Client: How does a binder grip a surface that mixes acids, arginines and exposed hydrophobic side chains? My target is a sirohydrochlorin chelatase from Campylobacterales, and my binder is a nanobody.

Target: MDKKIGIILVAHGSKHKKSNDEFIQLCDSIRVENLDKFDFIEHAFLEFEEPTIEMAIKSVHERSIDNVSVYPYFLNSGKHVSVDLPFIISEVETLYPSMKIELLNHFGSSKSILSIISSDLEAVL

Starting nanobody: QVQLVESGGGLVQAGGSLRLSCAASGFTISNALLAWYRQAPGKEREWVAAILRVGGELKYADSVKGRFTISRDNAKNTVYLQMNSLKPEDTAVYYCYVLTYGTYWGQGTQVTVSA

Computed backbone of the complex, before any changes:
């Protein structure tokens, strides 16, 4: 039986459209290259722009996907990563008790961050 | 009500060309993420090409770069895949994929490339 897996990529969101567009473009690039591996990949924002995290999870639920992982596109373990996201997820789990929602480690905690920054700094030489 | 209909598949000799079409009805494609995928027998479905929602950027899998071109015609509400210099390895069922607020897949069109 096929296990259906949903991914939600989350950013803070901004009133500045260019910032949101940059995130959407990154997420679309990730989506097209990974739909062979995951049944659903969608972006969401904490504030200022749609879809919200609840809207994105509703979309996962409507597709009969009960296993979803939330990936925080944040650099540091600030209030949003350590408090706001866990709280929002716990509230959404109340609305959709059949769903298993996993909060992944944030982008900035990736082991690859050092390599990315080091590689980018090489351009200065 | 909402439909994606692929066409243009068939049998072609290696080195030949085909143009796939995917006509959408029930929504407009102008603001959608558009993509083509393919699945060969016994293999996982793989991404081929895309037009991204923001800025209309074109992206291609490494295996098809320089040979395939994705495009759209908003007036005909249709996305295309021009496939040139076809190889036997390109043999697969090709699927149209459209993301708006909903996700839509076509039924697929068979492309067979003979040696």
């Amino acid at each position: 039986m096929d296990k259906k897996i949903g991914i939600i990529l989350v950013a803070h969101g901004s009133k500045h459209k260019k910032s949101n567009d940059e995130f959407i473009q990154l997420c679309d690039s990730i989506r097209v290259e990974n739909l062979d591996k995951f049944d659903f990949i969608e972006h969401a924002f904490l504030e200022f722009e749609e879809p919200t995290i609840e809207m994105a999870i509703k979309s996962v639920h409507e597709r009969s996907i009960d296993n979803v992982s939330v990936y925080p596109y944040f650099l540091n373990s600030g209030k949003h990563v350590s408090v706001d996201l866990p709280f929002i997820i716990s509230e959404v789990e109340t609305l959709y008790p059949s769903m298993k929602i996993e909060l992944l480690n944030h982008f900035g905690s990736s082991k690859s961050i050092l390599s990315i920054i080091s590689s980018d700094l090489e351009a200065v030489l | 009500q909402v439909q994606l209909v692929e066409s243009g598949g068939g049998l072609v000799q290696a080195g030949g060309s085909l143009r796939l079409s995917c006509a959408a009805s029930g929504f407009t494609i102008s603001n959608a993420l558009l993509a083509w995928y393919r699945q060969a027998p016994g293999k996982e479905r793989e991404w081929v090409a895309a037009i991204l929602r923001v800025g209309g950027e074109l992206k291609y899998a490494d295996s098809v770069k320089g040979r395939f071109t994705i495009s759209r015609d908003n007036a005909k509400n249709t996305v295309y895949l021009q496939m040139n210099s076809l190889k036997p390895e390109d043999t697969a069922v090709y699927y149209c994929y459209v993301l708006t607020y909903g996700t839509y897949w076509g039924q697929g069109t068979q492309v067979t490339v003979s040696a």

Consultant: It has to pair charges while covering the nonpolar patches of a largely helical site. Every judgment of binding here rests on computed structures and scores, not on experiments. Numbering is sequential along each chain, not an antibody scheme. Each step is compared with the template, the best design so far.

Client: The first step combines Arg53Pro in CDR2 with Thr100Asn in CDR3. Arg53 forms a salt bridge with target Asp28, near target Arg31, while Thr100 has no steady contact. What happens?

Consultant: The pair ranks lower, and no reliable complex emerges. Losing the salt bridge is a plausible cause, though the two mutations cannot be separated.

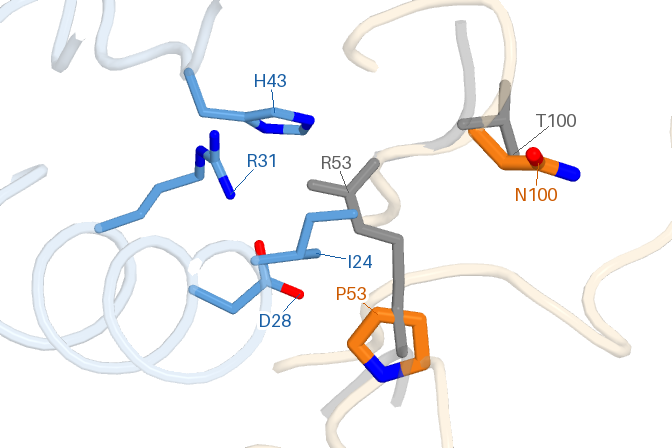
Arg53Pro and Thr100Asn, laid onto the earlier pose near target Asp28 and Arg31, with old side chains gray, new ones orange and target residues blue. Here and below, any dashes link polar atoms that lie close in one sampled model; the discussion ignores those that don't recur across predictions.

Client: What about Arg53Lys alone, at that same bridge to target Asp28?

Consultant: It ranks worse, with an uncertain placement. Positive charge alone seems insufficient; arginine's reach and broad hydrogen-bonding head may matter.

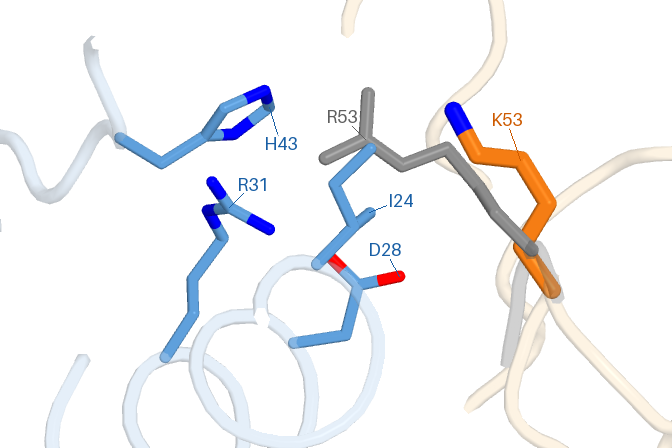
Arg53Lys beside target Asp28 and Arg31.

Client: Ala50 in CDR2 rests against target Val32. How does Ala50Gly fare?

Consultant: It is a predicted loss, and the model cannot settle on a pose. Removing the methyl may leave a gap or loosen the binder's strand.

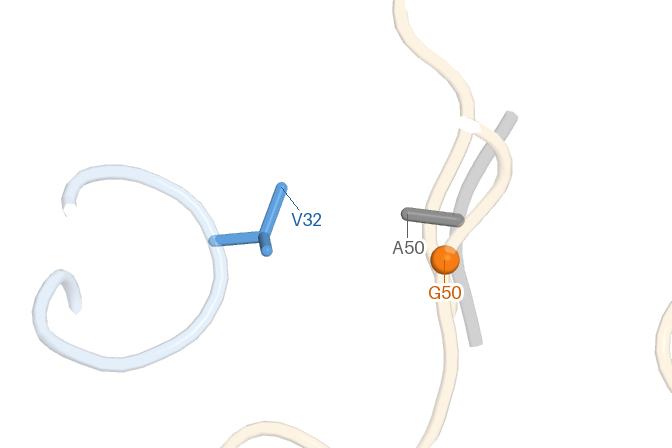
Ala50Gly beside target Val32.

Client: Val54 in CDR2 packs against target Asp21 and Ile24. And Val54Gly?

Consultant: That ranks far higher and becomes the template. The Gly54 backbone hydrogen-bonds to target Gln25, while binder Glu57 loses its bond to that residue. In the framework, Arg45 gains a salt bridge to target Asp36, and Trp105 meets target Leu35. Shedding the side chain probably lets the whole nanobody seat differently.

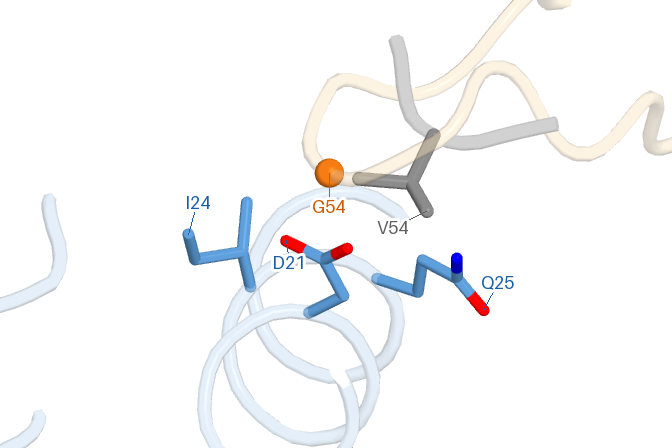
Val54Gly near target Asp21, Ile24 and Gln25.

Client: With that backbone bond from Gly54 to target Gln25 in place, what does Gly54Tyr do?

Consultant: It is far inferior by the score. Tyr54 keeps the bond and packs against target Asp21 and Ile24, but the distant Arg45 bridge disappears, as does binder Leu33's contact with target Arg31. Bulk here may shift the binder.

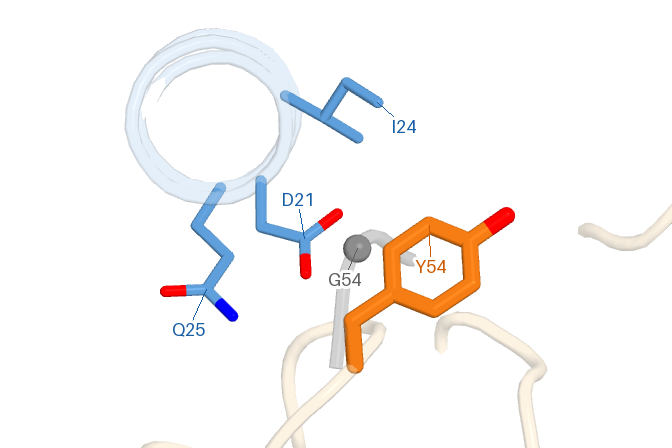
Gly54Tyr near target Asp21, Ile24 and Gln25.

Client: In this template, Arg53 bridges target Asp28 and Glu42, and also meets Asp28 through packing and a backbone hydrogen bond. How about Arg53Thr?

Consultant: The predicted loss is large, leaving no trustworthy pose. A short, neutral side chain presumably cannot serve those two acids.

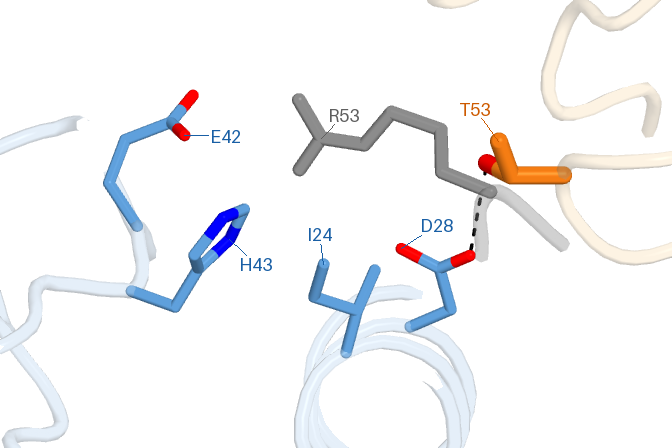
Arg53Thr near target Asp28 and Glu42.

Client: Back at Gly54, bonded to target Gln25, what comes of Gly54Ala?

Consultant: It ranks far lower. Ala54 retains that bond and touches target Asp21 and Ile24, yet the Arg45 bridge goes, along with binder Tyr101's backbone bond to target Arg63. Even a methyl appears to disturb the fit, or the loop may need a backbone shape that favors glycine.

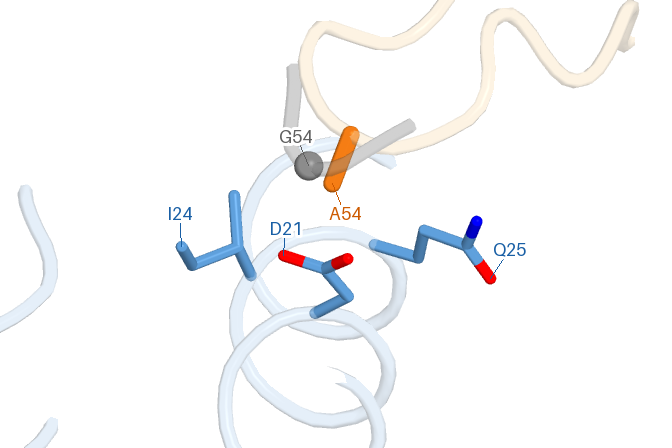
Gly54Ala near target Asp21, Ile24 and Gln25.

Client: Its neighbor Gly55 only grazes target Gln25. What about Gly55Pro?

Consultant: It ranks about level, so the template stays. Pro55 packs against target Asp21 and Gln25, and binder Glu57 gains a backbone bond to Gln25. However, Gly54 loses its bond, and binder Thr103 loses one to target Arg63. The changes seem to cancel.

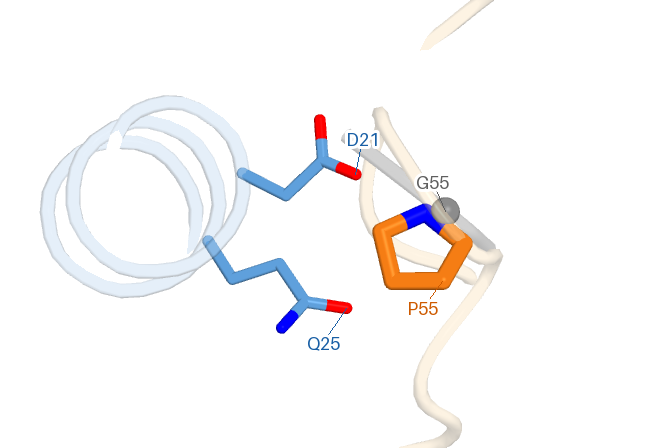
Gly55Pro near target Asp21 and Gln25.

Client: The next step joins Arg53Pro, Gly55Ile and Leu99Phe. Arg53 holds the two target acids, Gly55 skims target Gln25, and Leu99 in CDR3 lies against target Arg31.

Consultant: Together they rank far worse, with no dependable binding mode. Removing the arginine is the likeliest reason, given the single substitutions there, but the others may contribute.

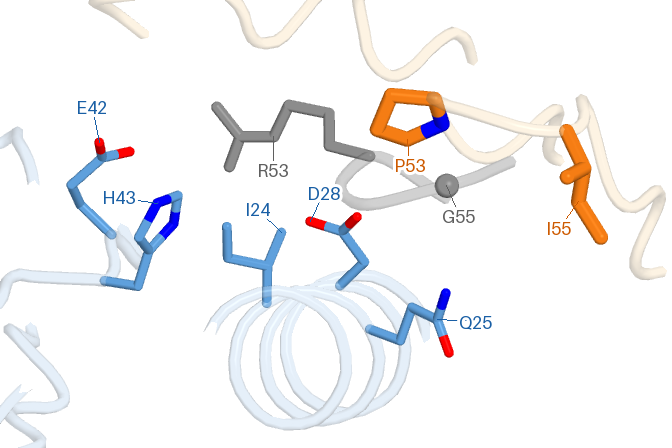
Arg53Pro and Gly55Ile near target Gln25, Asp28 and Glu42.

Client: And Ala50Tyr, Arg53Tyr and Glu57Thr? Besides Arg53's bridges, this template has only faint contacts from Ala50 to target Val32 and from Glu57 to target Gln25.

Consultant: Expect a large predicted loss; the complex is too uncertain to read contacts from. The bridging charge is gone, and Tyr50 could crowd the interface, though neither effect is isolated.

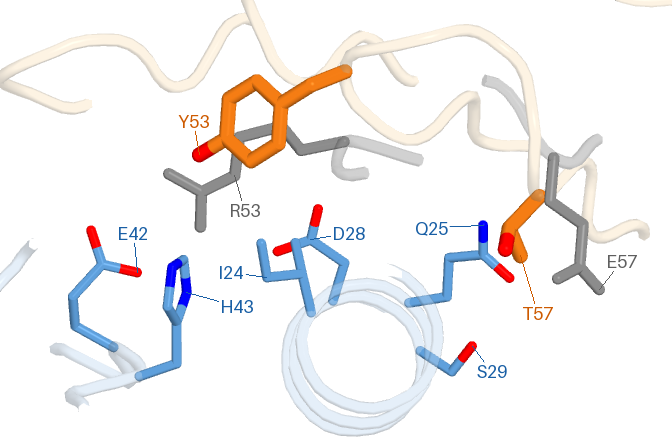
Arg53Tyr and Glu57Thr, laid onto the earlier pose near target Gln25, Asp28 and Glu42.

Client: Now take Glu57His, Leu99Tyr and Gly102Glu. Leu99 packs against target Arg31, while Glu57 and CDR3's Gly102 hardly reach target Gln25 and Arg63, respectively.

Consultant: This set is superior by the score, and all three mutations enter the template. His57 packs against Gln25. Tyr99 keeps the Arg31 contact and hydrogen-bonds to target Glu42, which binder Tyr101 now touches too. Glu102 remains marginal, and Thr103 loses its bond to Arg63. Tyrosine's ring and hydroxyl plausibly suit an arginine beside an acid, but the credit belongs to the group.

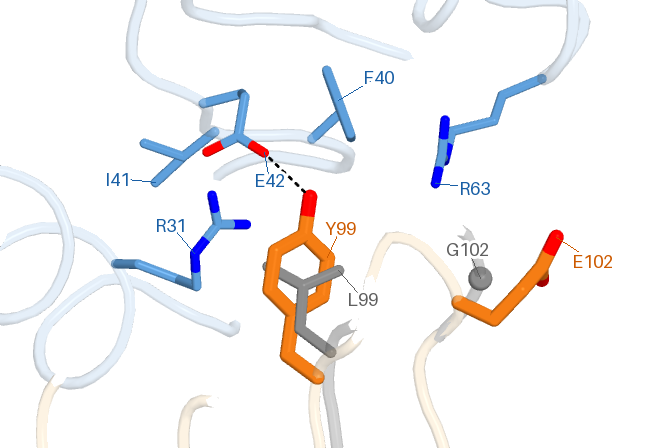
Leu99Tyr and Gly102Glu near target Arg31, Glu42 and Arg63.

Client: Ala50 now sits against target Val32 again. What does Ala50Leu give?

Consultant: It ranks lower. Leu50 still touches Val32, and framework Trp47 gains a hydrogen bond to target Glu33. But binder Lys59 loses its contacts with target Ser29 and Glu33, and Leu33 leaves target Arg31. Since glycine also ranks lower, this space looks sized for alanine.

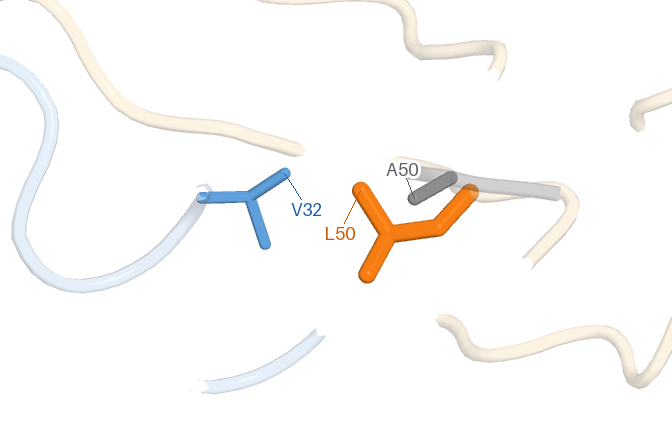
Ala50Leu beside target Val32.

Client: Consider Leu52His, Gly54Ser and Tyr101Arg. Leu52 in CDR2 covers target Gln25 and Asp28, and Gly54 bonds to Gln25. Tyr101 packs against target Glu42, with a backbone bond to target Arg63.

Consultant: The variant is far inferior by the score, despite new hydrogen bonds from His52 to target Ser29 and from Ser54 to target Asp21. Arg101 keeps only the backbone bond, and Lys59 comes off Ser29. Ser54 presses on Asp21 and Ile24 as the other side chains there do, so it is a suspect, without proof.

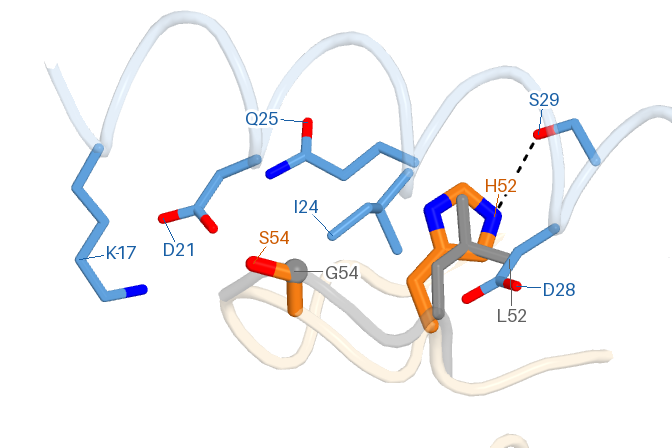
Gly54Ser and Leu52His near target Asp21, Ile24, Gln25, Asp28 and Ser29.

Client: What about Lys59His with Tyr101Gly? Lys59 in CDR2 touches target Ser29 and forms a salt bridge with target Glu33; Tyr101 has its contacts with target Glu42 and Arg63.

Consultant: They bring a predicted gain, and both carry forward. His59 stays against Ser29 and hydrogen-bonds to Glu33. Gly101 preserves the backbone bond to Arg63, which needs no side chain. The lysine's charge and the tyrosine's ring seem dispensable, but the contacts don't explain the improvement.

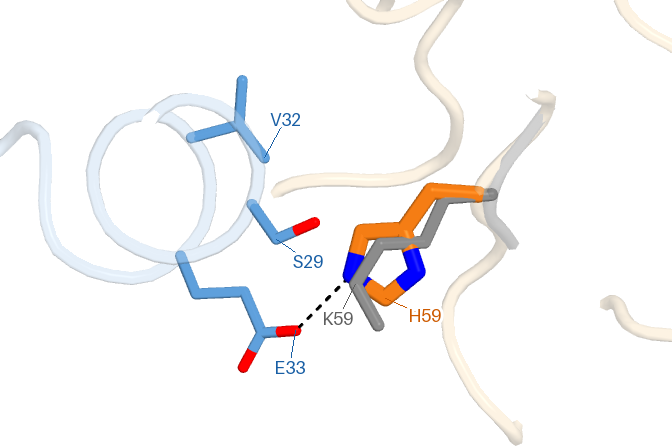
Lys59His near target Ser29, Val32 and Glu33.

Client: How do Gly54Tyr, Tyr97Phe and Glu102Trp compare? Gly54 bonds to target Gln25, Tyr97 in CDR3 lies against target Leu35, and Glu102 just brushes target Arg63.

Consultant: They rank worse. Phe97 keeps the Leu35 contact and Trp102 packs against Arg63, but Tyr99 stops packing against target Glu42. Tyr54 again leans on target Asp21 and Ile24 and may be responsible, as it is unfavorable alone.

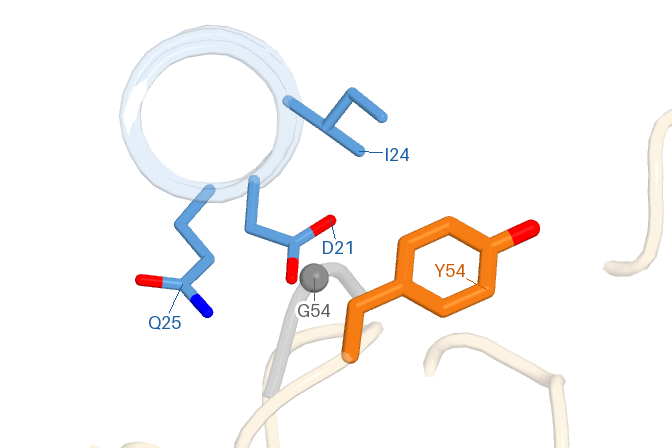
Gly54Tyr near target Asp21, Ile24 and Gln25.

Client: And Leu33Ser, Gly54Ala and Gly101Asn? Leu33 in CDR1 spans target Asp28, Arg31 and Val32, while the two glycines make backbone bonds to target Gln25 and Arg63.

Consultant: That ranks far lower, and no convincing pose remains. Alanine at 54 is costly by itself, and serine probably strips away Leu33's nonpolar cover, but their shares are unknown.

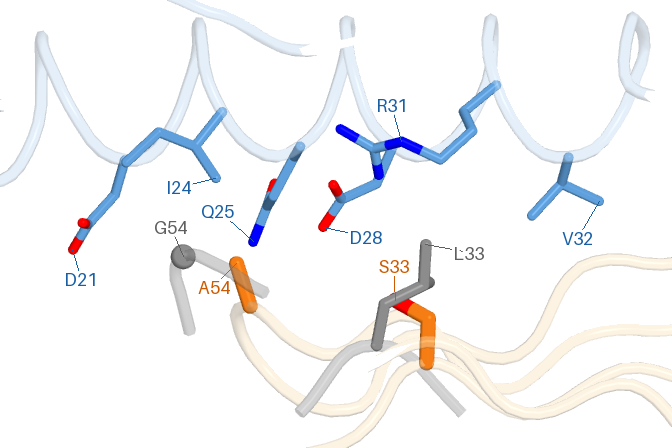
Gly54Ala and Leu33Ser near target Gln25, Asp28, Arg31 and Val32.

Client: Which design comes out on top?

Consultant: The template carrying Val54Gly, Glu57His, Lys59His, Leu99Tyr, Tyr101Gly and Gly102Glu. It ranks far higher than the start, with a confidently predicted interface.

Final nanobody: QVQLVESGGGLVQAGGSLRLSCAASGFTISNALLAWYRQAPGKEREWVAAILRGGGHLHYADSVKGRFTISRDNAKNTVYLQMNSLKPEDTAVYYCYVYTGETYWGQGTQVTVSA

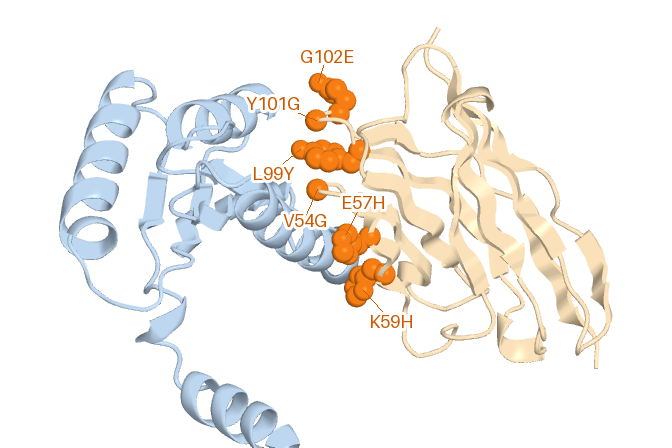
The final complex, with the target pale blue, the binder pale orange and side chains that differ from the start as orange spheres.

Client: So what does this target want from a binder?

Consultant: The predictions favor arginine at binder position 53, bridging target Asp28 and Glu42, and glycine at 54, with its backbone bonded to target Gln25. They favor alanine at 50 against target Val32. Binder Leu33, Tyr37, Trp47, Tyr97 and Trp105 supply nonpolar cover around target Val32 and Leu35, and Arg45 pairs with target Asp36, though none of these is varied alone.

Support from combined mutations points to tyrosine at 99 for target Arg31 and Glu42, histidines at 57 and 59 for target Gln25 and Glu33, and glycine at 101 facing target Arg63. The predictions argue against replacing Arg53, even with lysine, adding a side chain at 54, or changing the size of residue 50. Extra local contact is no guarantee of a predicted gain when contacts elsewhere pay for it.